# Fitting a Helical Minibinder to a Cyclic Nucleotide-Binding Protein

A protein surface that mixes hydrocarbon with polar groups sets a binder two tasks: it must cover the greasy side chains closely, and it must replace the hydrogen bonds that polar groups lose when water is displaced. Here the surface belongs to a cyclic nucleotide-binding protein from Weeksellaceae, and the binder is a helical protein of 66 residues.

Target sequence: MLRSLGVFSDFELQLFNQNTKTKTVEKNEVLLSEGEISKSIFFIKTGALFQLQKIDDEEKIIDLNIQDDWVFNFDSLTNQIPSNIIIKSFAKSEVVELKLENLHKLISISQNFLQLNKIFNSLSTKIHIYDSNLNPTEKYDYLLKNKPQIIKIFPLNMIASYLKIRQETLSRVRANVIF

Starting binder: MTYKERELALLEKIRKSKFKLSPEEGKIAFKEIEKLRKEAEKAGDPDGLNMVILLKIYVQYALKNN

Folding the sequences together gives this model.
């Protein structure tokens, strides 16, 4: 978890654990409500989360999150505005919650915690291929290459929503891809 | 000063303010953050861009603590 972001001493790991909260969340538990201002970053130790946005009477999947993912609403967290997405648990999960106030505290104790800014790497280098002109096969191949556990954990309808393709299209693409 | 040194200096300034900034101080900070973002982007520096994100979070938090 923390050592994937940088070099930390055992003392710094202890400080991190003292300034975060590990908790169990049940299936369908809400970690961030629509309209709530995000003040926390989550890490998935076990289980799975997902992010959705309600548009009219549909729930559209914004992101599917698996073990070892850092999870937060970027716009709400960085701009301190009400969230337009919901973060929910897909299955019983164990998560580590890092509140912004405790992030400030950790950095105040040791500037080595500035390495936590690497949590944002996927945002600064991200390519939203599902927002590009990629065809359904290319979208699925990207997912298979970069996050194959999503395919194993989440049902087809959620994966299709995430990729912004019809479920029947995803079914055909998956049947044609040898993995 | 390099833009990386300026990033750290801004973070330290916000930390020393105990995360309390006036709206005017926030405007000045956001203007500097935008300059830092452009410099980090031009340098192709992902760590610098991540620091800009962190600085933006801190300024927004400090404005709400005022």

All structures and outcomes here come from a prediction model, with nothing measured at the bench. Each round mutates the best design so far, called the reference, and is compared with it.

## Positions along binder helices 1 and 3

Round 1 makes I53R, replacing a branched hydrocarbon in helix 3 with a long cation. The model cannot dock the starting binder with confidence, so none of its residues has known contacts. Predicted binding is about the same, and the placement stays uncertain.

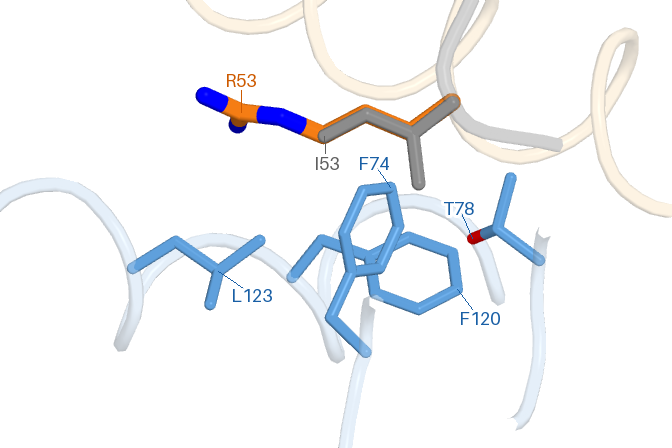
Binder mutation I53R near target Phe74, Thr78, Phe120 and Leu123, with the old side chain gray, the new one orange and target residues blue. Only one of the repeated predictions is pictured each time, with dashes for its possible hydrogen bonds; the discussion ignores those that don't recur across predictions.

Round 2 puts a positive charge in helix 1 with L8K. By the model, the variant is about as likely to bind as the reference, and it too lacks a reliable position.

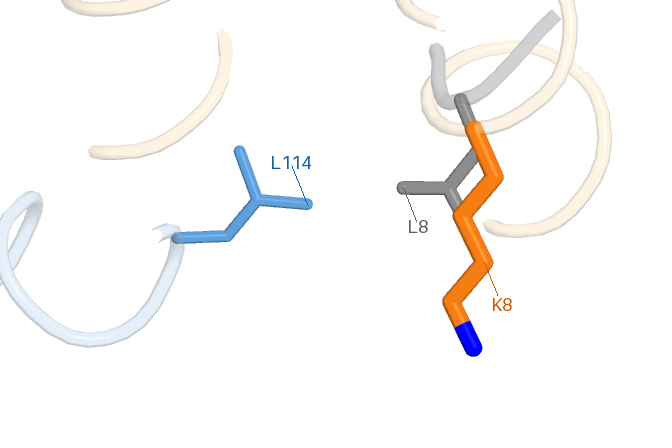
Binder mutation L8K beside target Leu114.

In round 3, P46D exchanges a helix 3 proline for an acid. The prediction hardly moves. Asp46 makes no consistent contact with the target.

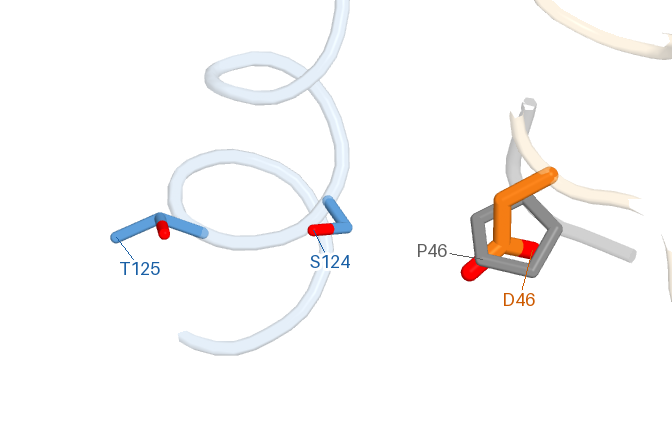
Binder mutation P46D with target Ser124 and Thr125.

Round 4 combines a small polar residue and a change of branching in helix 3, I53T/I57L. Predicted binding stays level, and no dependable arrangement emerges.

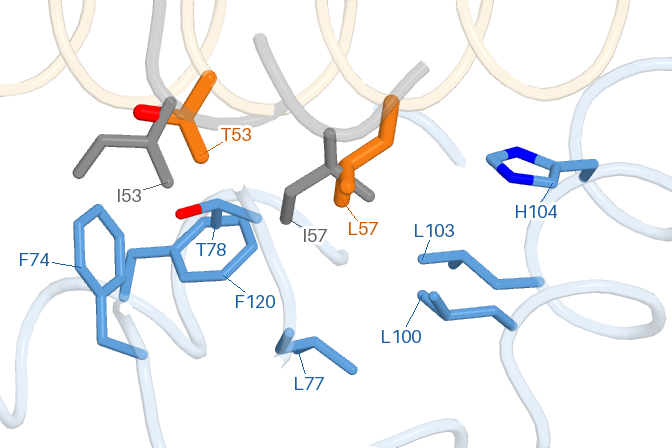
Binder mutations I53T/I57L among target residues including Phe74, Thr78, Leu100 and Phe120.

Round 5, R15Q/N50K, removes a positive charge from helix 1 and adds one to helix 3. Predicted binding is weaker. Without a trustworthy structure, contacts cannot explain the loss, and neither mutation can be singled out.

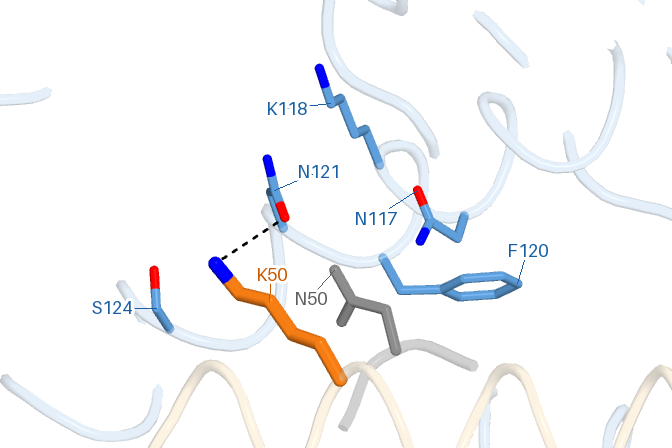
Binder mutation N50K with target Asn117, Lys118, Phe120, Asn121 and Ser124.

## The surface around target His104 and Ile107

Round 6 removes the hydroxyl from binder Tyr61 with Y61F. The model finds little difference, so the starting design remains the reference. Phe61 rests against target His104, a contact that brings no evident advantage.

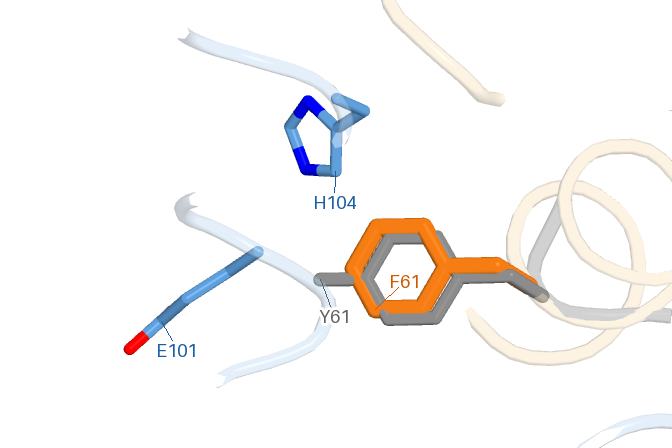
Binder mutation Y61F beside target Glu101 and His104.

Round 7 makes Y58M in helix 3, where the tyrosine has no assignable partners. The variant is far more likely to bind, by the model, and becomes the reference. The binder now docks in a defined way, with Met58 against target His104 and Ile107. A flexible, nonpolar methionine probably fits a space that the broad, rigid tyrosine ring cannot.

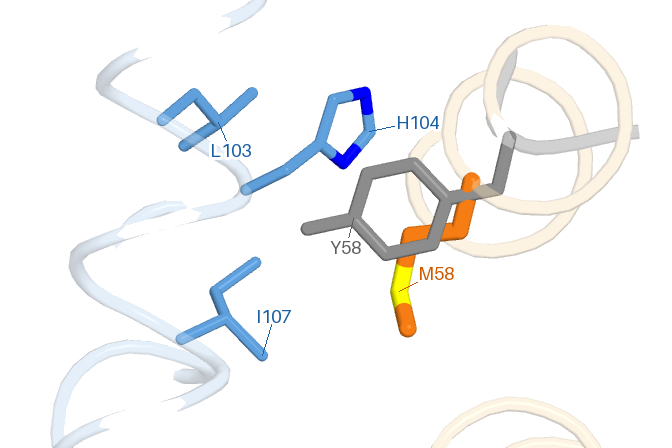
Binder mutation Y58M with target Leu103, His104 and Ile107.

Round 8 tests R15Y/Q60Y. Binder Arg15, in helix 1, hydrogen bonds to the backbone of target Ile107. Binder Gln60, in helix 3, bonds to the backbone of target Asn79 and lies against Asn79 and Gln80. Predicted binding weakens. Both tyrosines keep those bonds, Tyr15 leans on target Ile107 and Gln111, and binder Ile57 reaches target Leu100, but binder Phe19 leaves target His104. The added bulk may shift the fit, though either ring could be responsible.

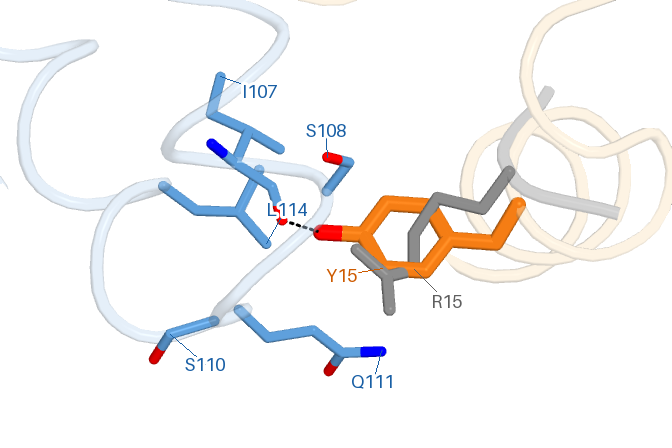
Binder mutation R15Y with target Ile107, Ser108, Ser110, Gln111 and Leu114.

## The patch around target Thr78 and Asn79

Round 9 applies I57L to a helix 3 isoleucine that touches target Thr78 and Phe120. By the model, this variant is less likely to bind. Leu57 trades those partners for target Leu100. New hydrogen bonds join its backbone to target His104 and binder Gln60 to the backbone of target Thr78, but apparently cannot make up for the altered packing. Isomers need not be interchangeable.

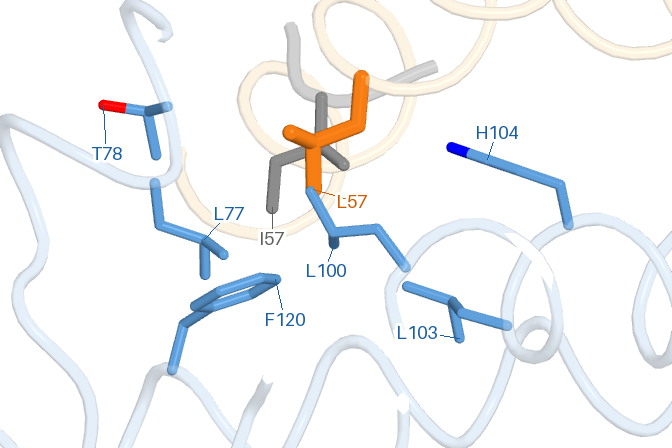
Binder mutation I57L with target Leu77, Thr78, Leu100, Leu103, His104 and Phe120.

In round 10, Q60H replaces the glutamine that meets target Asn79 and Gln80. Predicted binding is essentially unchanged, and the reference stands. His60 touches both residues without the backbone hydrogen bond, while the backbone of binder Ile57 gains a bond to target His104. The changes may offset each other.

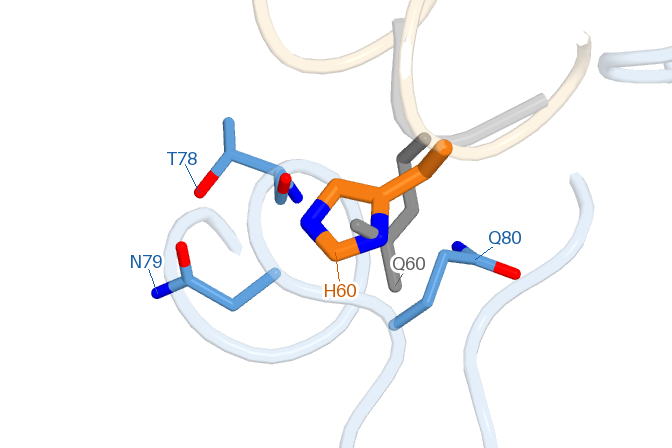
Binder mutation Q60H beside target Thr78, Asn79 and Gln80.

Round 11 makes K56Y, where the helix 3 lysine hydrogen bonds to target Asn79. The result is weaker predicted binding. Tyr56 also bonds to Asn79 and adds packing against target Thr78, so the contacts do not account for the decline.

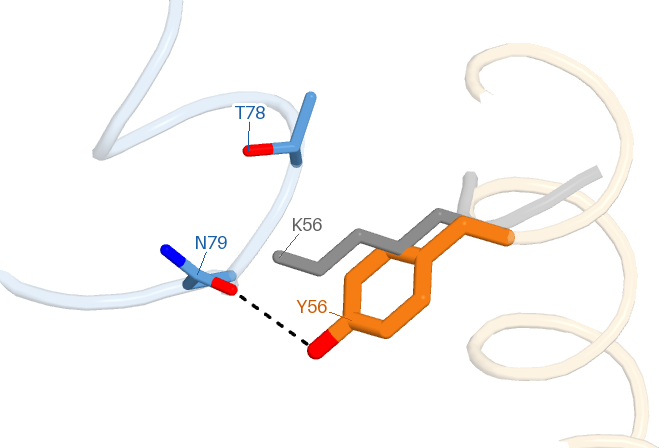
Binder mutation K56Y beside target Thr78 and Asn79.

Round 12, I57A, cuts the side chain touching target Thr78 and Phe120 down to a methyl group. Predicted binding is far weaker, and the model no longer places the binder reliably. Alanine probably leaves a gap where the interface needs a hydrophobic anchor.

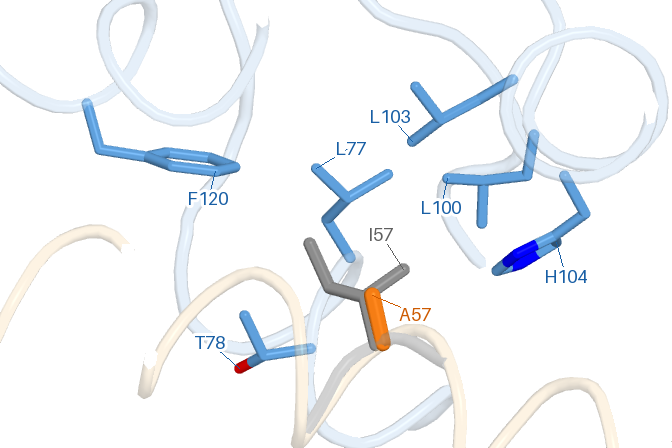
Binder mutation I57A, overlaid on the reference pose, with target residues including Thr78, Leu100 and Phe120.

Round 13 shortens the same isoleucine by one carbon with I57V. The model rates binding about equally likely, and isoleucine stays. Val57 holds target Thr78 but loses Phe120, while binder Met51 picks up target Asn117. Valine and isoleucine both branch at the beta carbon, unlike leucine and alanine, which suggests that bulk near the backbone matters here.

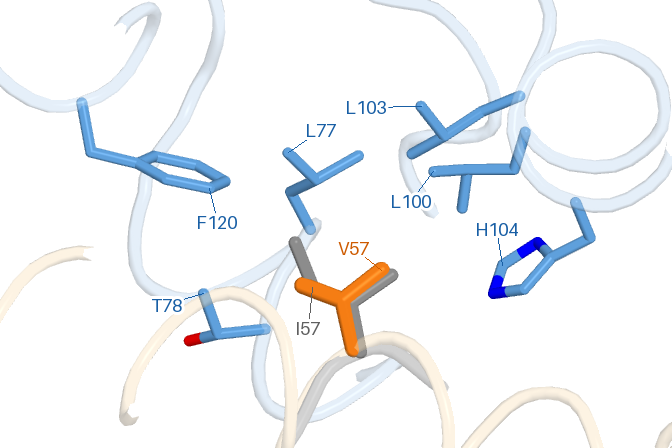
Binder mutation I57V among target residues including Thr78, Leu100 and Phe120.

## The surfaces around target Leu114 and Phe120

Round 14 introduces L11Y in helix 1, where leucine contacts target Leu114. Predicted binding is stronger, and L11Y joins Y58M in the reference. Tyr11 spans target Ile107, Gln111 and Leu114 and hydrogen bonds to the Ile107 backbone, a bond that binder Arg15 gives up. Binder Met51 also meets target Leu114. Tyrosine plausibly suits this spot because its ring covers hydrocarbon while its hydroxyl satisfies a backbone group.

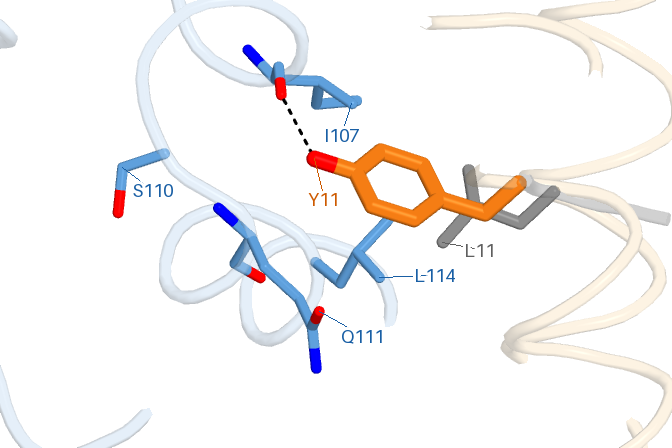
Binder mutation L11Y with target Ile107, Ser110, Gln111 and Leu114.

Round 15 uses I53A to trim a side chain lying against target Phe74 and Phe120. Predicted binding holds steady, so the mutation is not carried forward. Ala53 still touches both rings, implying that a methyl group is enough here.

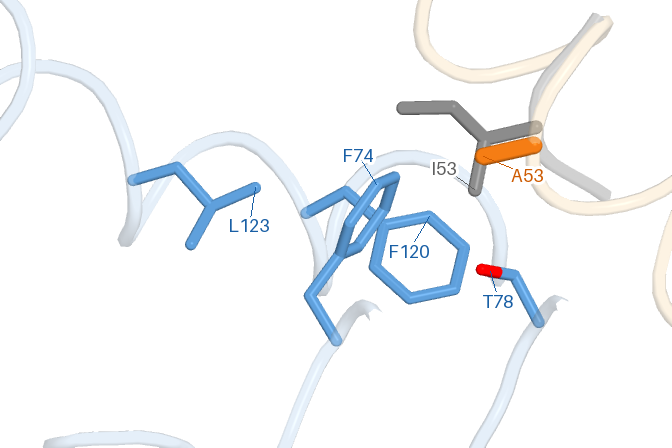
Binder mutation I53A with target Phe74, Thr78, Phe120 and Leu123.

Round 16 makes N50T in helix 3. The asparagine sits against target Asn117 and Phe120 and hydrogen bonds to target Asn121. The prediction is much the same, and the reference is kept. Thr50 touches all of these residues and moves its hydrogen bond to Asn117, which binder Met51 now contacts too. One small polar residue seems able to stand in for another.

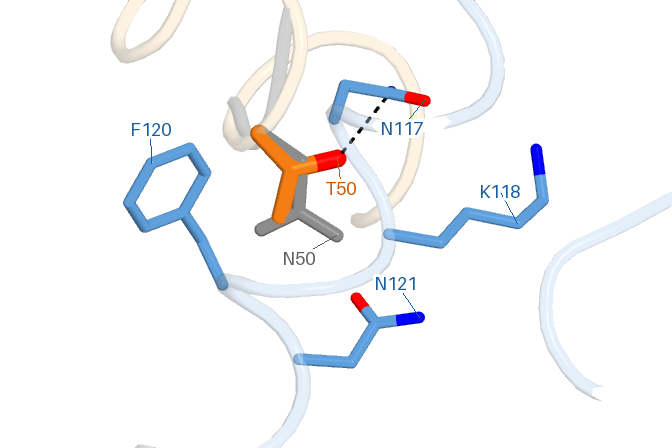
Binder mutation N50T with target Asn117, Lys118, Phe120 and Asn121.

Round 17 pairs I53A/Q60H. In the reference, binder Ile53 meets target Phe74 and Phe120, while binder Gln60 now only grazes target Thr78 and Asn79. The pair is more likely to bind, by the model, and enters the reference. Ala53 keeps both rings as partners, and His60 settles against target Asn79 and Gln80, bonding to the Asn79 backbone. Binder Leu8 gains target Gln111, and binder Ile57 gains target Leu100.

Neither mutation helps when tested alone, but the Q60H test precedes L11Y. The smaller residue 53 may let the helix seat His60 better, or histidine may simply suit the Tyr11 background.

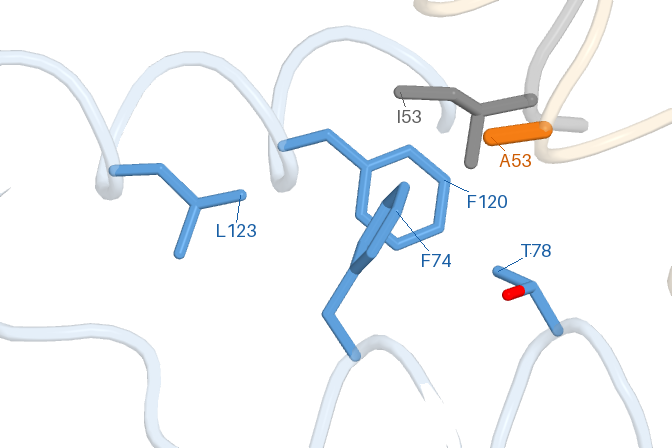
Binder mutation I53A near target Phe74, Thr78, Phe120 and Leu123.

## The whole interface

The best design carries L11Y/I53A/Y58M/Q60H. Its predicted binding is far stronger than that of the starting binder, and its interface is modelled with confidence.

Final binder: MTYKERELALYEKIRKSKFKLSPEEGKIAFKEIEKLRKEAEKAGDPDGLNMVALLKIMVHYALKNN

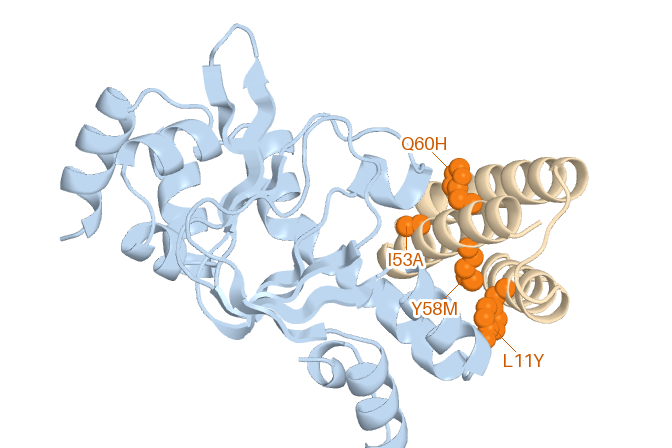
The final complex, with the target pale blue, the binder pale orange and side chains that differ from the start shown as orange spheres.

The predictions favor a hydrophobic center on binder helix 3: flexible methionine at 58 against target His104 and Ile107, and beta-branched isoleucine or valine at 57 against target Thr78. On helix 1, they favor tyrosine at 11, which combines packing with a hydrogen bond to the target backbone.

Around this center, they favor alanine at 53, facing the target phenylalanines, together with histidine at 60, facing target Asn79 and Gln80. Lysine is preferred to tyrosine at 56, and position 50 accepts asparagine or threonine. Binder Leu54 adds packing and binder Asp47 forms a salt bridge with target Lys118, although neither is tested by mutation.

By the model, the choices to avoid are tyrosine at 58 or 56, alanine or leucine at 57, and the pairs R15Y/Q60Y and, in the starting background, R15Q/N50K. Added contacts alone do not ensure stronger predicted binding, and the shape of each side chain appears to matter more.